The target is the Imm33 domain-containing immunity protein from Chitinimonas sp. BJB300.

Target sequence: MKHYRLEKNHIRPLAEGHGLAMVSDMVTVEGYTVAYMYRDEPEDADDSGWRFFAGNESDAYIDNAKNFSLLDVNVIANYDETIIPLLDSPVGSAFDKGEEGETFYDVSE

Starting binder sequence: EYERVFFFEGEDYELYFSLYREGDERVLNARLIRDNKVYEFVFVFPEDEENFIFDFEEVFDLVEEAEQ

Every structure and binding outcome here is a prediction from modeled complexes, and none has been measured.

In this binder, E50G together with F60R is predicted to reduce binding sharply. Binder loop residue E50 starts near the target's like-charged E16, while F60, in the first helix, rests against target A65 and K66. The mutant cannot be placed reliably on the target. Arginine may be repelled by K66, or glycine may loosen the loop.

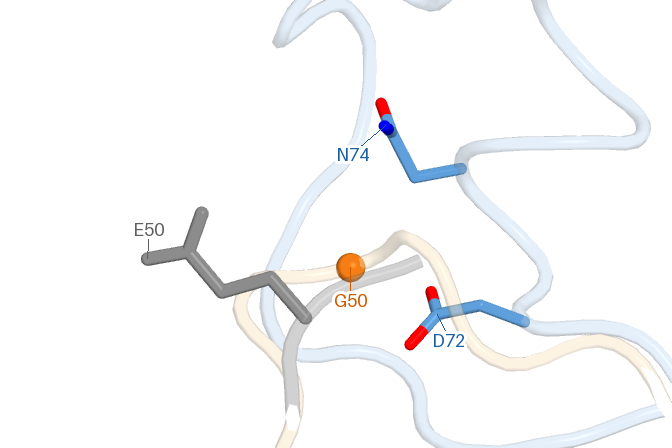
E50G near target D72 and N74, with the old side chain in gray, the new one in orange and target residues in blue. In every panel, a dashed line is a polar contact in that particular model; the text follows the consensus of the predictions, so the two can differ.

The predicted effect of F6M with F52Y is unfavorable. In the binder's first strand, F6 lies against target M22, R51 and L70, and methionine keeps all but R51. In a binder loop, Y52 retains the phenylalanine's packing on target L20 and L70 and its backbone hydrogen bond with D72. The lost R51 contact may be the cost, though the added hydroxyl could also be unwelcome among leucines.

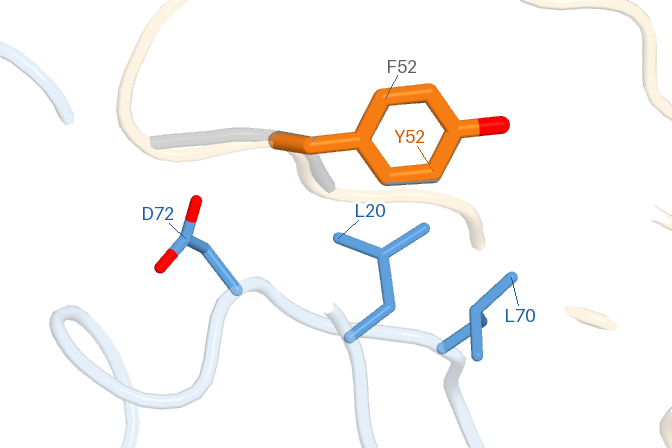
F52Y beside target L20, L70 and D72.

Modeled next are E9N and F60L, which appear to enhance binding. Binder position 9 only grazes target D63 before and after, but asparagine removes a negative charge near that aspartate, which may help. L60 keeps target K66 and gives up A65, which binder F56 now reaches. Binder V5 also gains packing on target E43, while binder Y13 loses its hydrogen bond to the D63 backbone. Both substitutions are carried forward in what is now the best design so far.

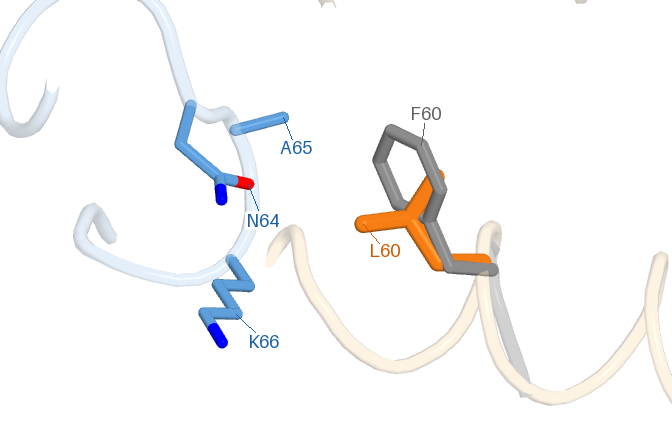
F60L beside target N64, A65 and K66.

The model suggests that Y13T with F52Q leaves affinity far lower than before, and it finds no dependable pose. Y13, in the binder's second strand, hydrogen-bonds to target N64 and the backbone of A65, a reach threonine probably cannot match. Glutamine at 52 also offers a polar amide where target L20 and L70 had a nonpolar ring.

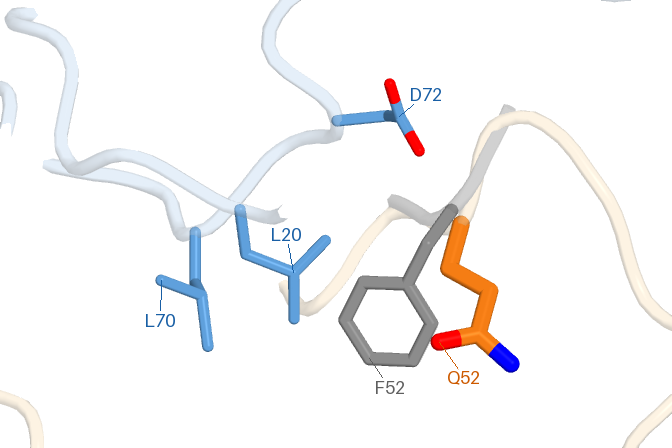
F52Q beside target L20, L70 and D72.

With F8L and D55W on the binder, predicted binding falls steeply against the best design so far. F8, in the first strand, covers target M22, N64, A65 and F68, and D55, in the fifth, forms a salt bridge with target K2. The mutant's placement is uncertain, but leucine offers less surface than the ring, and tryptophan cannot supply the charge.

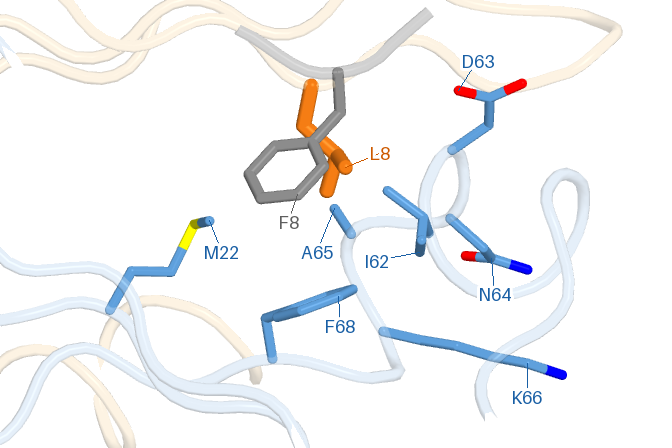
F8L overlaid on the earlier design's pose, near target M22, N64, A65 and F68.

If L19Y and E49Y are tested together, they should come out far behind the best design so far. In the binder's second strand, L19 fits against target L20, D44, D46 and L70, whereas tyrosine keeps only L20 and D46. Binder R26 also loses its packing on L20. In the loop, Y49 trades a salt bridge with target K8 for a hydrogen bond. Poorer fit and weaker charge pairing may both contribute.

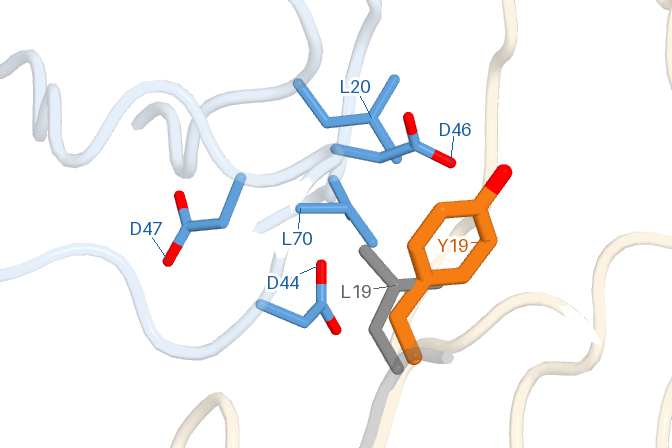
L19Y among target L20, D44, D46, D47 and L70.

V5I with F56P greatly reduces predicted binding. Binder position 5 shifts from target E43 to D47 and R51. F56, in the first helix, packs against target M22, A65, F68, S69 and L70 and makes a backbone hydrogen bond with F68. Proline, small and lacking a backbone NH, loses that bond and touches only A65 and F68. Binder I53 and L60 also let go of target K8 and K66, respectively, suggesting a wider disturbance.

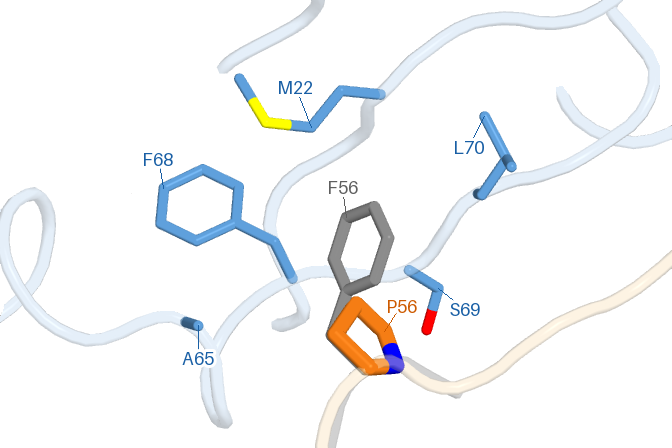
F56P facing target M22, A65, F68, S69 and L70.

For Y13G with R26Y, the computed effect on binding is strongly unfavorable. Glycine gives up the hydrogen bonds to target N64 and A65. In the binder's third strand, R26 packs on target L20 and forms a salt bridge with D46, while tyrosine meets only D46, through packing and a hydrogen bond. Binder R21 loses its packing on D46 too. Binder G10 gains a bond to target D63, and E11 to N64 and K66, but these apparently do not compensate.

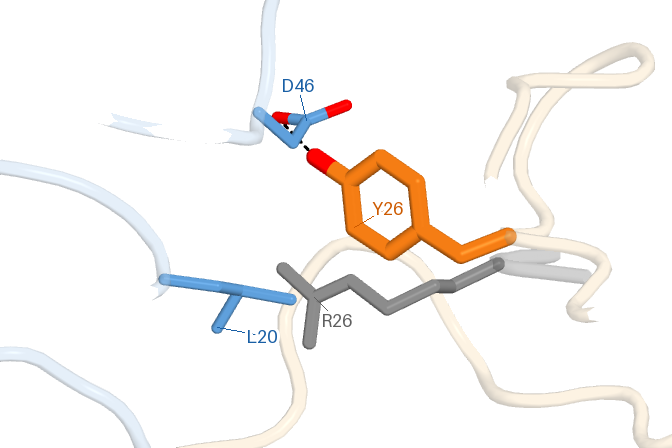
R26Y beside target L20 and D46.

The mutant carrying R26N and I53L is modeled as severely impaired in binding, with no trustworthy pose. Asparagine is short and neutral, so it cannot reproduce the salt bridge to target D46. I53, in the binder's fifth strand, sits against target Y4, K8 and L71. Leucine is equally hydrophobic but lacks the branching next to the backbone that suits a strand. Either change could be responsible.

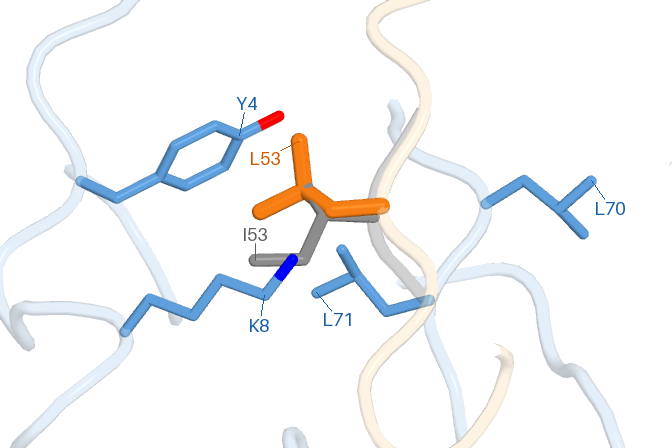
I53L near target Y4, K8, L70 and L71.

The model suggests that G10S with E47A leaves affinity higher than before. Binder position 10 just brushes target D63 as either residue, and loop position 47 has no lasting target contact, so the contacts do not explain the gain. Serine might steady the first strand, or losing a negative charge might suit this acidic target. Both substitutions join the best design so far.

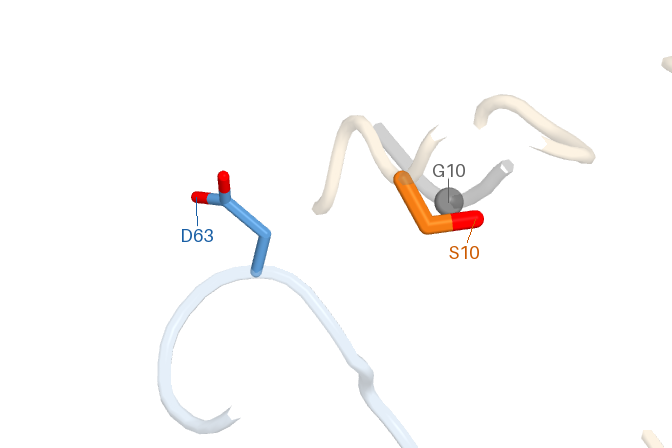
G10S near target D63.

L15W and R26S on the binder send predicted binding far below the best design so far, leaving the pose unresolved. L15, in the second strand, has only a glancing contact with target A65, though tryptophan could crowd its neighbors. Serine at 26 removes the charge facing target D46, as tyrosine and asparagine did, which points to a need for the arginine without isolating it.

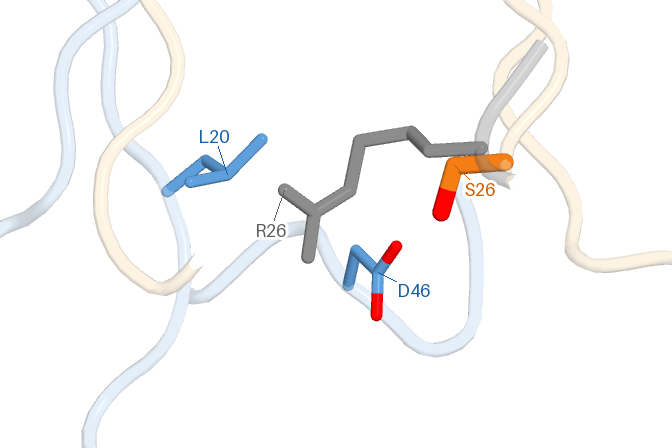
R26S overlaid on the earlier design's pose, near target L20 and D46.

A mutant combining E3R and F56P is expected to come out behind the best design so far. Binder position 3 goes from no stable contact to grazing target E43. P56 touches target A65, F68 and S69 but again loses M22, L70 and the backbone bond. Binder F17 and L28 pick up M22 and L70, respectively, perhaps explaining why this drop is smaller than with V5I and F56P.

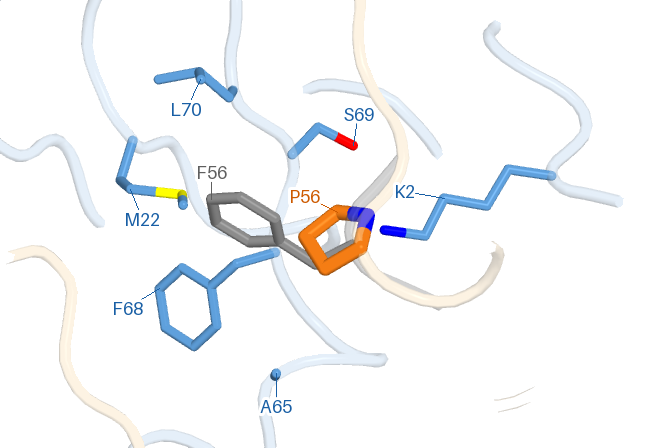
F56P with target M22, A65, F68, S69 and L70.

In this binder, E50K with I53V leaves predicted binding about the same, and neither is kept. Position 50 only skims target K8 with either charge. V53 loses K8 but holds target Y4 and L71. Valine shares isoleucine's branching, which may be enough here, although the two substitutions could also offset each other.

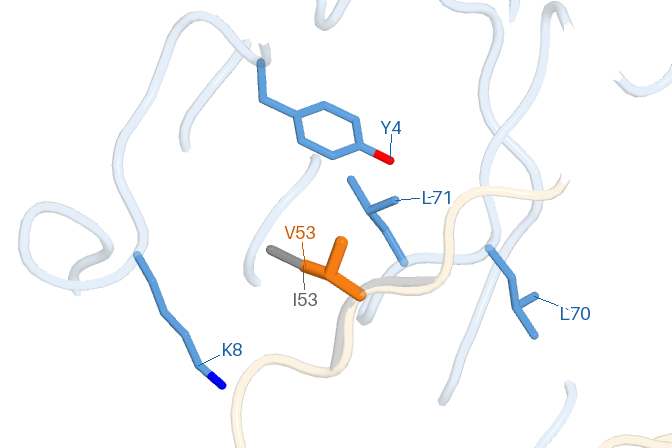
I53V near target Y4, K8, L70 and L71.

The predicted effect of F52L with I53D is highly unfavorable, and no reliable complex emerges. Leucine removes the ring lying on target L20 and L70, and aspartate puts a charge against Y4 and L71. These binder residues also adjoin the backbone pairing of F52 with target D72 and F54 with L70, so that pairing may suffer too.

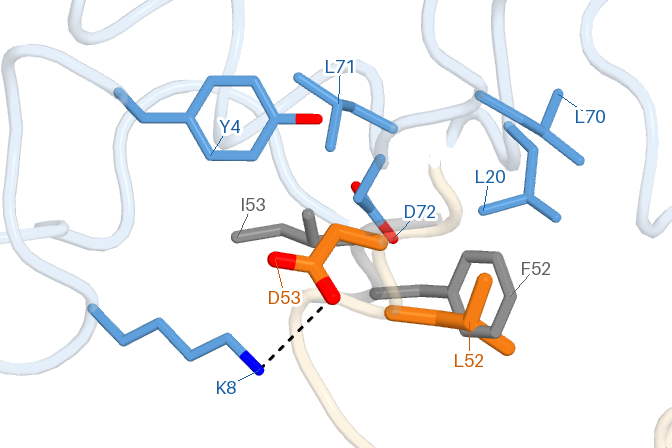
F52L and I53D facing target Y4, K8, L20, L70, L71 and D72.

Modeled together, V5K and Y13L appear to impair binding. Binder K5 packs against target E43, which valine scarcely reaches in the best design so far, but forms no salt bridge. L13 has no hydroxyl to bond with target N64 and A65 and makes no lasting contact. That loss seems the likelier cause, since the mutants with threonine and glycine there also fare poorly.

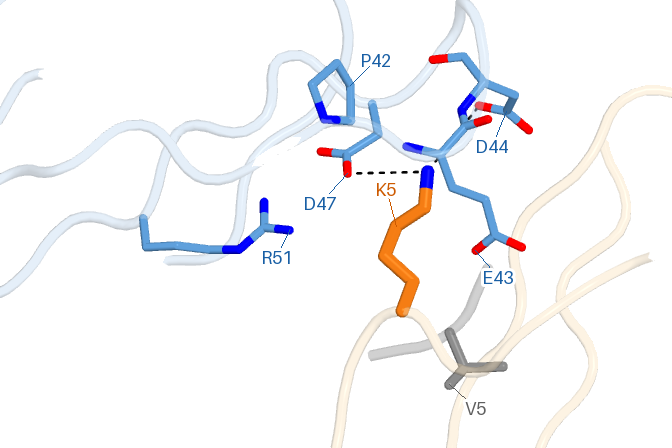
V5K near target E43, D44, D47 and R51.

The model suggests that F8Y with F54E leaves affinity much lower than before, with no convincing placement on the target. Tyrosine adds a polar hydroxyl where binder F8 meets target M22, A65 and F68. Binder F54 bonds to target L70 through its backbone, which glutamate could in principle do as well. Its ring may instead support the binder's own fold, but the two effects cannot be separated.

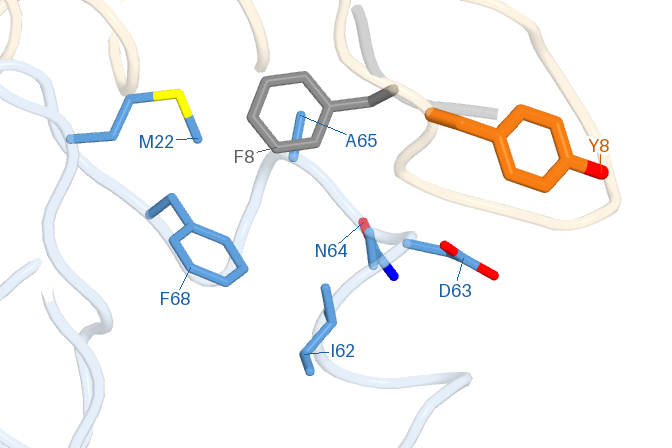
F8Y overlaid on the earlier design's pose, near target M22, A65 and F68.

The best design overall carries E9N, G10S, E47A and F60L. It is predicted to bind far better than the start, with a confidently modeled interface.

Final binder sequence: EYERVFFFNSEDYELYFSLYREGDERVLNARLIRDNKVYEFVFVFPADEENFIFDFEEVLDLVEEAEQ

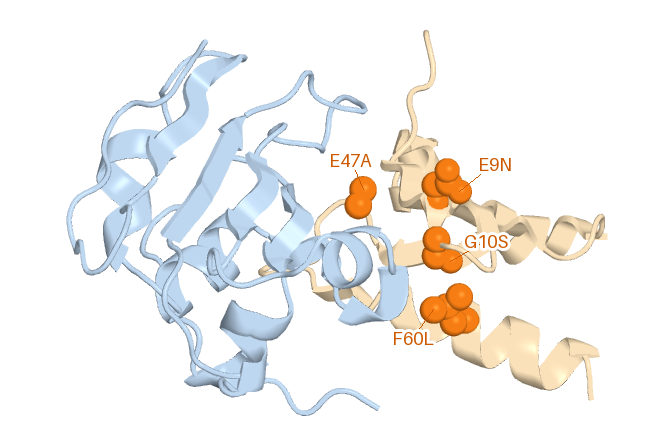
The whole final complex, with the target in pale blue, the binder in pale orange and side chains that differ from the start as orange spheres.

The predictions favor a binder that pairs its backbone with target F68, L70 and D72, through positions 56, 54 and 52, and covers the nonpolar surface around L20, M22, F68 and L70. Phenylalanines at binder positions 6, 8, 52 and 56 and leucine at 19 provide that cover, with F54 best left in place. Position 53 suits isoleucine or valine against target Y4 and L71, and leucine serves at 60 beside K66.

Around this center, the predictions favor matched polar partners: binder R21 and R26 for target D46, E49 for K8, D55 for K2, N51 for N74, and Y13 for N64 and the A65 backbone. Because every mutant carries two substitutions, these preferences are inferences. They argue against proline at 56, polar or charged replacements in the nonpolar center, and removal of Y13 or R26. The predicted gains come at the margins of the interface, in mutants that each shed an acidic residue and leave the central side chains intact.